The starting design was a 72-residue minibinder with three helices, set against RNA polymerase factor sigma-70 from Phycisphaerae. All structures and outcomes here were computed, with binding judged from predicted interfaces rather than measured.

Target: MKGLFAVTEPRSHDGQEVFEILVREHAGMLTAYLHSLLNNTSDVDDLFQETMVVAWRRLDDYDRARPFGLWLRGIARNLVLAHYRKGTSAPKWYSPEVLDALDTRFETLASDQGETFRERVDALLGCIQKLSDRLRQVIELAYGRGMSLRDIALTLNEQEVAVRKRAQRARNQLYNCLQNLNG

Starting design: MSRREEIREALLDLKEDKGEELADVLENGGDDEEIHEAVANLLFAAGLVAEYANGDVPSAFADEFFDRYLRR

Backbone model:
């Protein structure tokens, strides 16, 4: 995070401490959110920094009874939309419906705070090994080969609805496995 | 192209594929479970891209994931 804490304007000691704690807790989430909406890593870095600058300058407007992550994501959302308007191309698949679907489900699906890439990948690989062969096959085709569920169904000579149900079952088992690694 | 750049490009390709799947599900009137699945796939791929792009990548585990699940 380049230049994140290069604040040009003074603030009270209490405001700075709260901001530093909240930013640390939400940086991973914000980065993942921006990467879901932008393809260019440089644009992600720029909008991350701009989000932090706006949040720092408006920290006194933040209602501490509200989730900080939601407030921070609201700032980022507006900056992404302004970025699109300046003629920078959104991903080909972007639409307002995609943004709504993402925003609606982000809190439920966001990565746990504090996880590193190594910890996330290692946990996922371990959980995949616990799947039955049939469930692992669907995960391997979807992630290892980047196939859509429709293409998997064609490859396996199965109905798309059956492959979709199997993928959902595999995912549910992975989610349960990942949740139980800390318990 | 370096090994690191190959992995990054593969993760970016995965994210694009999952974004296209979400858009297709929405365009074709998918139900809530289908939309949830497509969003989950996109966020998972975006999370991997984010962690890898920031340079905090443990090479041994990233290489295993690339070789096992992203190699084409």
């Amino acid at each position: 995070m380049k230049g994140l804490f290069a604040v040009t304007e003074p603030r009270s000691h209490d405001g700075q401490e709260v901001f530093e704690i909240l930013v640390r807790e939400h940086a991973g989430m914000l980065t993942a959110y921006l990467h879901s909406l932008l393809n260019n890593t440089s644009d992600v870095d720029d909008l991350f920094q701009e989000t932090m600058v706006v949040a720092w300058r408006r920290l006194d407007d933040y209602d501490r009874a509200r989730p900080f992550g939601l407030w921070l994501r609201g700032i980022a959302r507006n900056l992404v939309l302004a970025h699109y308007r300046k003629g920078t191309s959104a991903p080909k698949w972007y639409s307002p419906e995609v943004l709504d679907a993402l925003d609606t489900r982000f809190e439920t699906l966001a990565s746990d705070q504090g996880e590193t890439f190594r910890e996330r990948v290692d946990a996922l690989l371990g959980c995949i090994q616990k799947l039955s062969d049939r469930l692992r096959q669907v995960i391997e085709l979807a992630y290892g080969r980047g196939m859509s569920l429709r293409d998997i169904a064609l490859t396996l000579n199965e109905q798309e609805v059956a492959v979709r149900k199997r993928a959902q079952r595999a995912r549910n088992q992975l989610y349960n496995c990942l949740q139980n690694l800390n318990g | 192209m370096s090994r690191r750049e190959e992995i990054r490009e593969a993760l970016l390709d995965l994210k694009e594929d999952k974004g296209e799947e979400l858009a297709d599900v929405l365009e074709n009137g998918g139900d809530d479970e289908e939309i949830h699945e497509a969003v989950a796939n996109l966020l998972f791929a975006a999370g991997l891209v984010a962690e890898y792009a920031n340079g905090d990548v443990p090479s041994a585990f990233a290489d295993e994931f690339f070789d096992r699940y992203l190699r084409r």

The binder's first helix hydrogen-bonded to target loop residues Asn39 and Trp93. Its second lay against target His35 and the helical stretch from Ala101 to Leu109, while its third reached target Phe117, Leu125 and Ile128. This design was the first reference, the best so far, from which mutants were made and against which they were judged.

## Mutant 1

The mutations were p.Leu14Phe, p.Gly19Leu, p.Ala40Val and p.Leu48Arg. Leu14 had no steady partner, Gly19 grazed target Trp93, and Ala40 and Leu48 met target Leu109 and Phe117, respectively. The mutant was a far poorer predicted binder. It could not be placed reliably, leaving the cause unresolved.

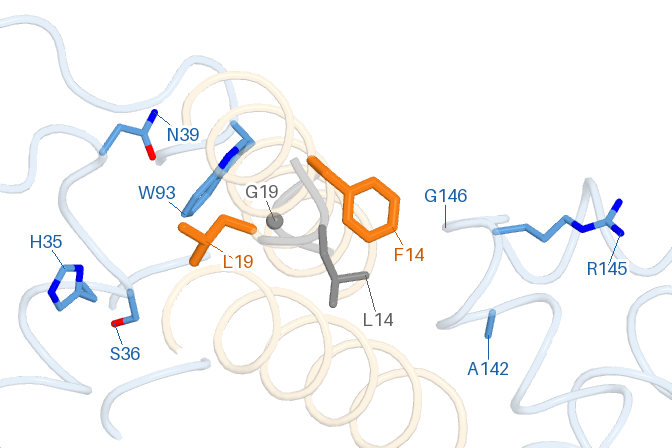
p.Gly19Leu and p.Leu14Phe on the earlier pose near target Trp93 and Ala142, with old side chains gray, new ones orange and target residues blue. The close-ups each come from a single predicted structure, whose polar contacts are dashed; the description keeps to bonds found in a majority of the models.

## Mutant 2

This mutant combined p.Glu33Arg, p.Ala46Pro, p.Ala50Glu and p.Leu70Phe. Only the two helix 2 alanines had held steady contacts, around target His35. It underperformed badly in silico. No dependable pose emerged; proline may have disrupted the helix, but was not tested alone.

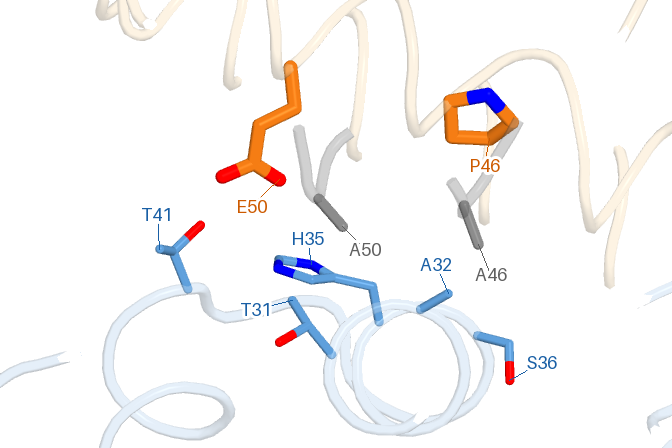
p.Ala50Glu and p.Ala46Pro on the earlier pose, near target Thr31, His35 and Ser36.

## Mutant 3

In helix 2, p.His36Asp replaced a histidine resting on target Leu109. The modelled interaction got weaker. Aspartate formed a salt bridge with target Arg105, but the binder shifted, losing its Asp32 bridge to that arginine and its Lys15 bond to target Asn39. The new bridge apparently did not cover those losses.

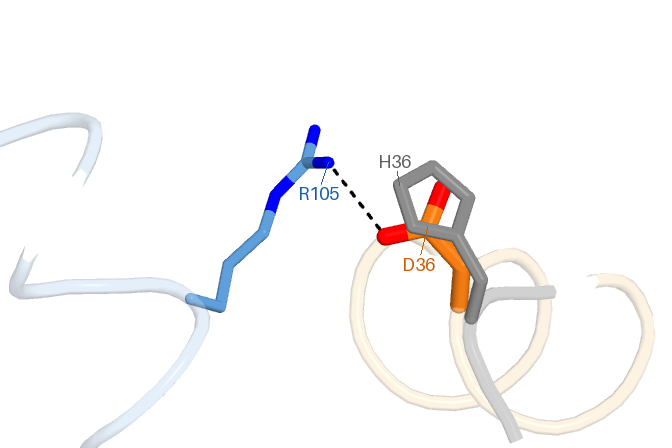
p.His36Asp beside target Arg105.

## Mutant 4

Here p.Glu16Ser, p.Ala40Gly and p.Val57Leu came together. Glu16 had hydrogen-bonded to target Asn39 and Trp93, Ala40 had touched target Leu109, and Val57 target Phe117. The set was expected to hurt greatly. With no trustworthy pose, the loss could not be traced to one mutation.

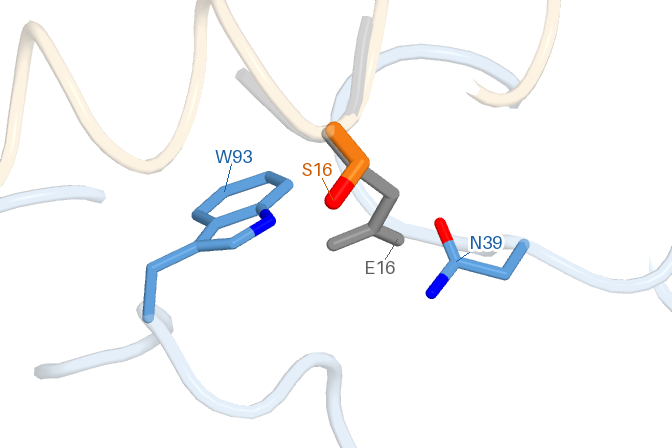
p.Glu16Ser on the earlier pose, near target Asn39 and Trp93.

## Mutant 5

The mutations p.Glu16Asn, p.Ala23Lys and p.Ala46Gly altered the same hydrogen-bonding glutamate, a helix 1 alanine skimming target Trp93 and Val98, and a helix 2 alanine against target His35 and Ser36. This was a better predicted binder and became the reference.

Asn16 kept both hydrogen bonds, Lys23 lay against target Trp93, and the backbone of binder Leu42 gained a bond to target Ser36. Glycine may have let helix 2 settle closer, though the three effects were not separated.

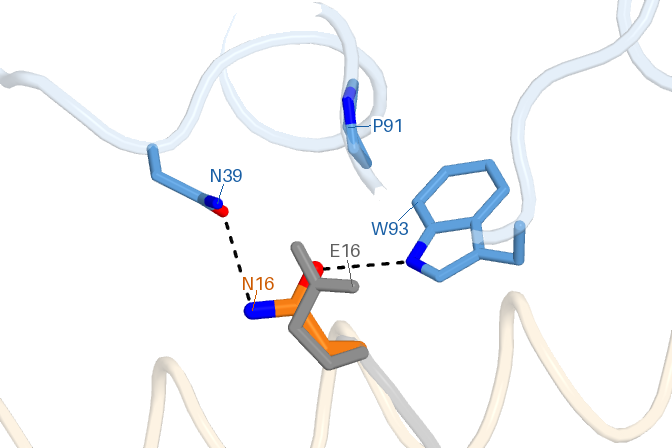
p.Glu16Asn beside target Asn39, Pro91 and Trp93.

## Mutant 6

With p.Ala50Leu, a helix 2 alanine against target Thr31 and His35 was enlarged. The modelled interaction became much weaker. Leucine met target Gly28 and Thr31, while binder Lys15 and Asn16 both lost their bonds to target Asn39. The extra bulk probably pushed the binder out of register.

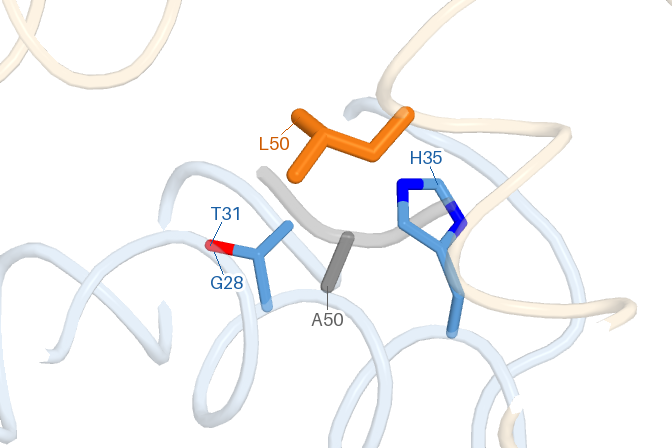
p.Ala50Leu near target Gly28, Thr31 and His35.

## Mutant 7

The mutation p.Val39Ala trimmed a helix 2 valine touching target Ala101, Leu102 and Arg105. It outperformed the reference in silico and was carried forward. Alanine retained target Ala101 and Arg105, while binder Leu22, Ala40 and Leu42 gained contacts along that same target helix. A smaller side chain seemingly allowed a snugger fit, despite the loss of the binder's Asp32 salt bridge.

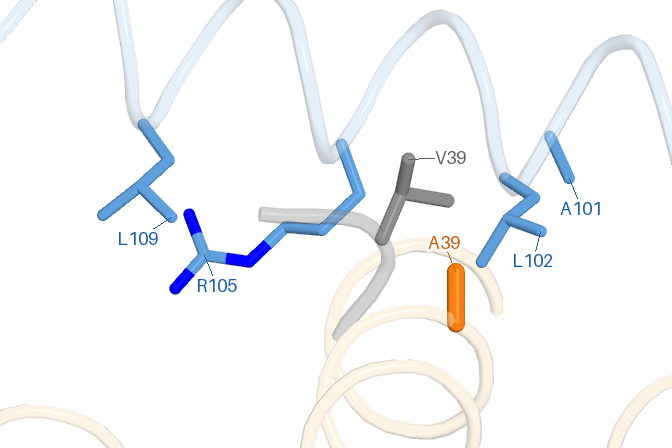
p.Val39Ala facing target Ala101, Leu102, Arg105 and Leu109.

## Mutant 8

This mutant carried p.Arg8Leu, p.Glu20Asp, p.Leu22Asn and p.Ala62Gly. Arg8 had hydrogen-bonded to target Thr41, Glu20 had leaned on target Trp93, and Leu22 on target Val98 and Ala101; Ala62 had no steady partner. Predicted binding was far poorer. No reliable pose was found, though putting polar asparagine against a nonpolar patch may have contributed.

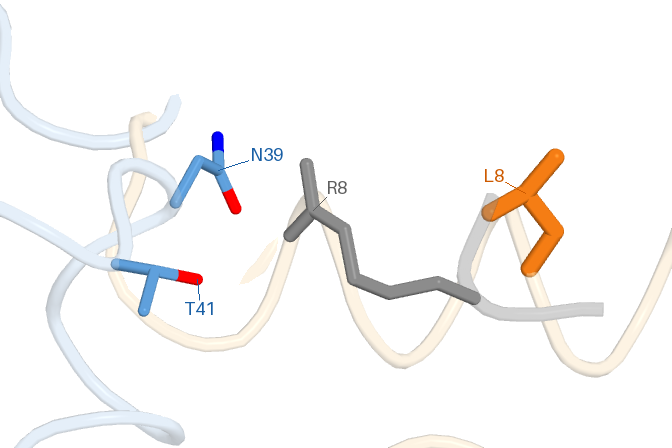
p.Arg8Leu on the earlier pose, near target Asn39 and Thr41.

## Mutant 9

The mutations were p.Leu26Ile, p.His36Asp, p.Ala53Glu and p.Ala62Val. Leu26 had rested on target Glu97 and Val98, His36 had brushed target Thr104 and Arg105, Ala53 had grazed target His35, and Ala62 had no steady contact. The modelled interaction got stronger, making this the reference.

Ile26 kept the same partners and Val62 gained none. Asp36 paired with target Arg105, and Glu53 hydrogen-bonded to target Thr41. Unlike in mutant 3, the binder's Asp32 bridge was already gone, so Asp36 may have filled a vacancy. Its own contribution was not isolated.

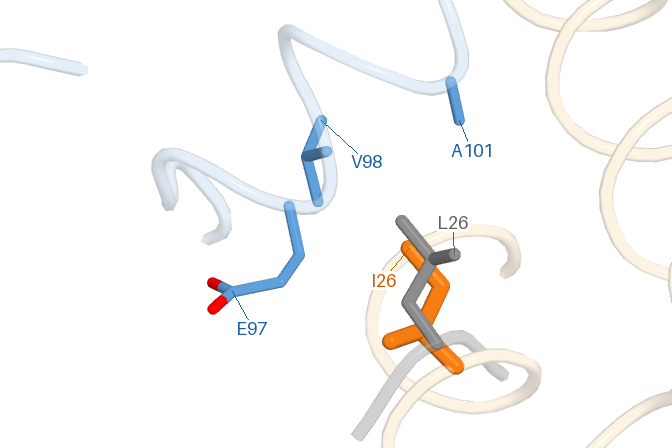
p.Leu26Ile beside target Glu97, Val98 and Ala101.

## Mutant 10

Four reversions followed: p.Asn16Glu, p.Ile26Leu, p.Asp36His and p.Glu53Ala. The outgoing residues had engaged target Asn39 and Trp93, Glu97 and Val98, Arg105, and Thr41, respectively. The mutant underperformed by a wide margin in silico. Leu26 kept its packing, but the salt bridge and these residues' bonds to target Asn39 and Thr41 vanished, suggesting that those polar links mattered collectively.

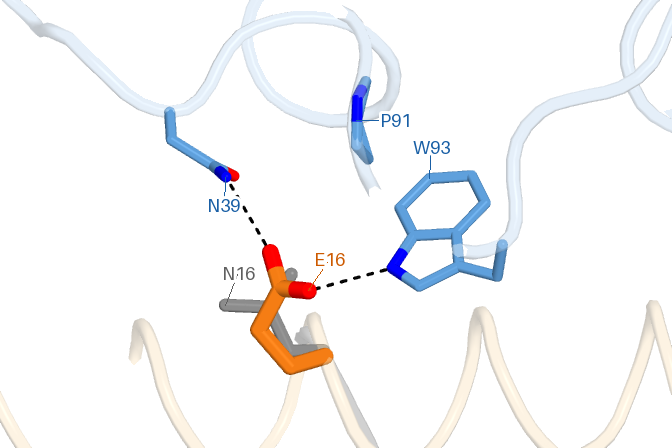
p.Asn16Glu near target Asn39, Pro91 and Trp93.

## Mutant 11

On its own, p.Leu14Phe enlarged a helix 1 residue with no steady partner. Predicted binding was essentially unchanged, and the reference stayed. The ring reached target Tyr175, but binder Lys15 lost its packing on target His35, perhaps an even trade.

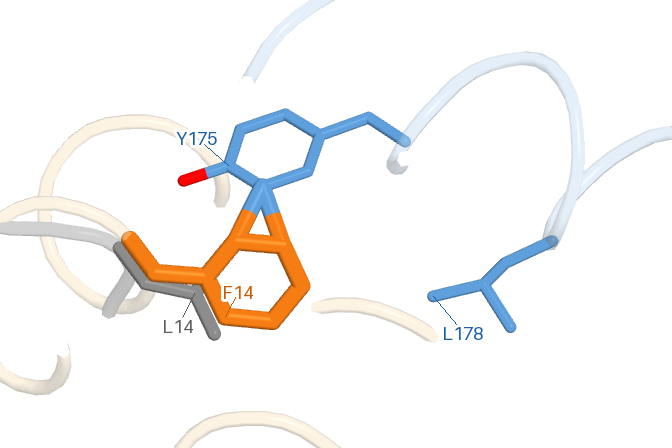
p.Leu14Phe near target Tyr175 and Leu178.

## Mutant 12

The loop mutation p.Asp31Ser replaced an aspartate lacking steady target contact. It performed comparably in silico and was not kept. Serine found no partner either, consistent with a position outside the interface.

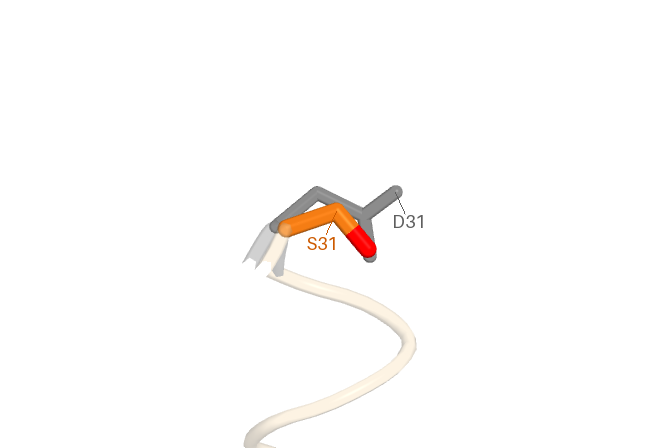
p.Asp31Ser, with no target residue close enough to draw.

## Mutant 13

This mutant joined p.Lys15Met, p.Leu43Ala, p.Val49Ile and p.Glu51Arg. Lys15 had bonded to target Asn39 and the backbone of target His35 and Leu38. Leu43 had nestled among target Ala32, Tyr33, Leu102 and Phe106, while Val49 touched target His35 and Glu51 target Val121. The combination was expected to hurt.

Methionine offered only packing, Ala43 kept just target Phe106, Ile49 stayed on target His35, and Arg51 made no steady contact. Lost hydrogen bonds and an underfilled pocket were both plausible causes.

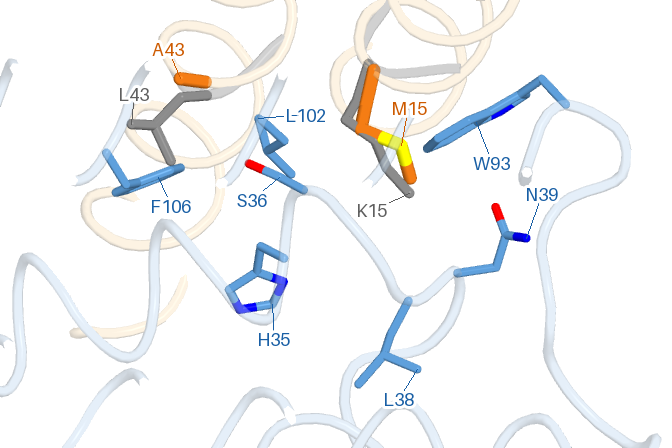
p.Lys15Met and p.Leu43Ala near target His35, Asn39, Leu102 and Phe106.

## Mutant 14

Next, p.Leu43Ala came with p.Gly47Phe and p.Ser59Asp. Leu43 had occupied that pocket, Gly47 had skimmed target Ala32 and Phe117, and Ser59 target Tyr143. The modelled interaction held about level, so the reference stood. Phe47 packed against target Met29, Ala32, Phe106 and Leu109, possibly making up for the missing leucine from one helical turn away. Asp59 had no steady partner.

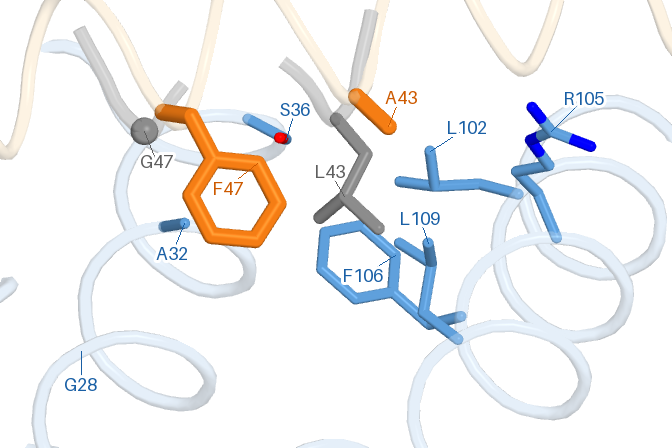
p.Leu43Ala and p.Gly47Phe near target Ala32, Phe106 and Leu109.

## Mutant 15

The mutations were p.Leu22Val, p.Ala39Leu and p.Asp63Glu. Leu22 had touched target Val98 and Ala101, Ala39 target Ala101 and Arg105, and Asp63 nothing steadily. The result was a much poorer predicted binder. Val22 lost target Ala101, and although Leu39 added target Leu102, binder residues 40, 42 and 43 each lost a contact. As mutant 7 had suggested, bulk at binder position 39 may hold the helices apart.

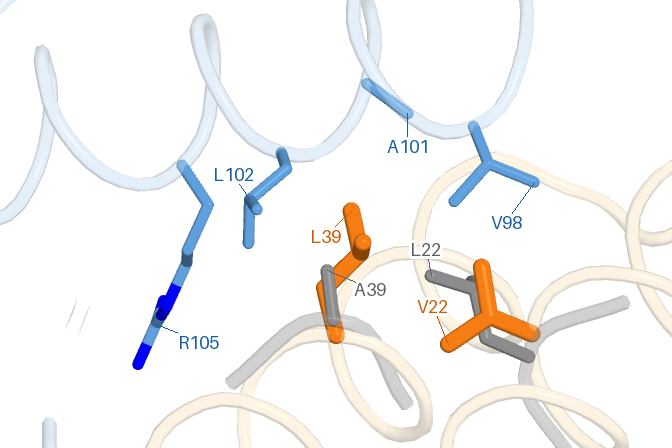
p.Ala39Leu and p.Leu22Val near target Val98, Ala101, Leu102 and Arg105.

## Mutant 16

Here p.Asn16Phe, p.Ser59Met and p.Phe61Leu replaced the asparagine bonded to target Asn39 and Trp93, a serine grazing target Tyr143, and a ring on target Leu124. The modelled interaction weakened sharply. Phe16 packed on target Lys92 and Trp93 without those bonds, and helix 3 moved to a different surface around target Arg24 and Phe48. Losing anchors in two helices may have let the binder drift.

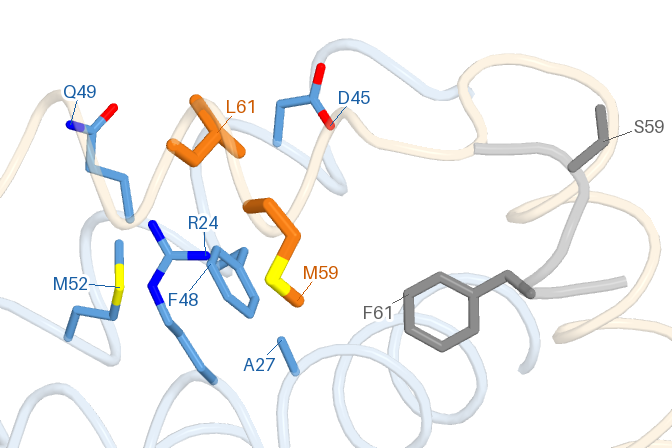
p.Phe61Leu and p.Ser59Met near target Arg24, Asp45, Phe48 and Gln49.

## Mutant 17

The mutation p.Val57Leu changed a loop residue that no longer touched the target steadily. It was expected neither to help nor to hurt, and was left behind. Leucine also lacked a partner, which probably explained the indifference.

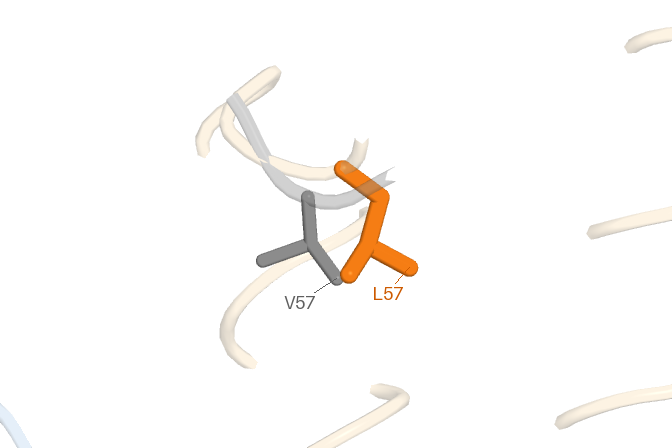
p.Val57Leu, with no target residue within drawing range.

## Mutant 18

In helix 2, p.Leu42Tyr replaced a leucine packed among target Ser36, Trp93 and Leu102, its backbone bonded to that serine. The mutant underperformed severely in silico. Tyrosine kept those neighbors and bonded to the serine's backbone, but binder Asn16 lost its bonds to target Asn39 and Trp93. The larger ring probably displaced helix 1.

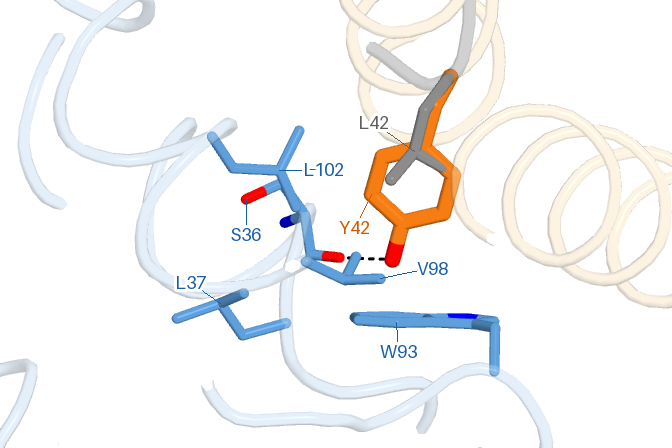
p.Leu42Tyr among target Ser36, Trp93, Val98 and Leu102.

## The resulting design

Mutant 9 was the best overall, a far better predicted binder than the start, with a confidently modelled interface. It carried p.Glu16Asn, p.Ala23Lys, p.Leu26Ile, p.His36Asp, p.Val39Ala, p.Ala46Gly, p.Ala53Glu and p.Ala62Val.

Final design: MSRREEIREALLDLKNDKGEELKDVIENGGDDEEIDEAAANLLFAGGLVAEYENGDVPSAFVDEFFDRYLRR

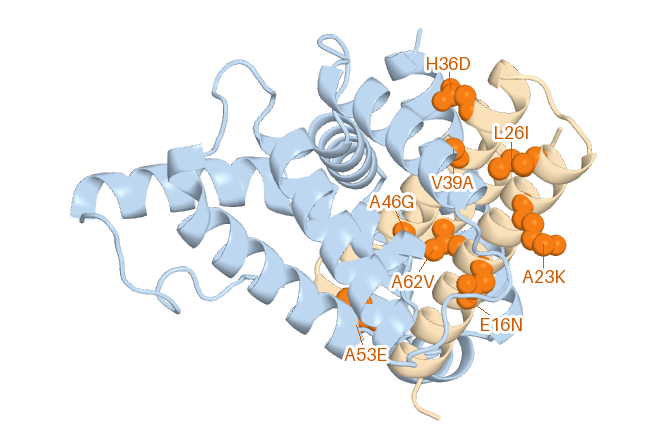
The final complex, with the target pale blue, the binder pale orange and side chains differing from the start as orange spheres.

The predictions favored a close-fitting second helix with polar anchors around it. Binder Lys15 and Asn16 supplied hydrogen bonds around target Asn39 and Trp93, Asp36 met target Arg105, and Glu53 met target Thr41, though support for these came from combined mutations. Nonpolar packing came from binder Leu22 and Ile26 on target Val98, Leu42 on target Trp93 and Leu102, and Phe61 on target Leu124. The patch at target Ala32 and Phe106 appeared to want a large hydrophobic side chain, from binder Leu43 or possibly Phe47.

The clearest preferences, each tested singly, were for alanine over valine at binder position 39, alanine over leucine at 50, and leucine over tyrosine at 42. The predictions argued against adding bulk at those positions, and against gaining a contact at the cost of the hydrogen bonds to target Asn39.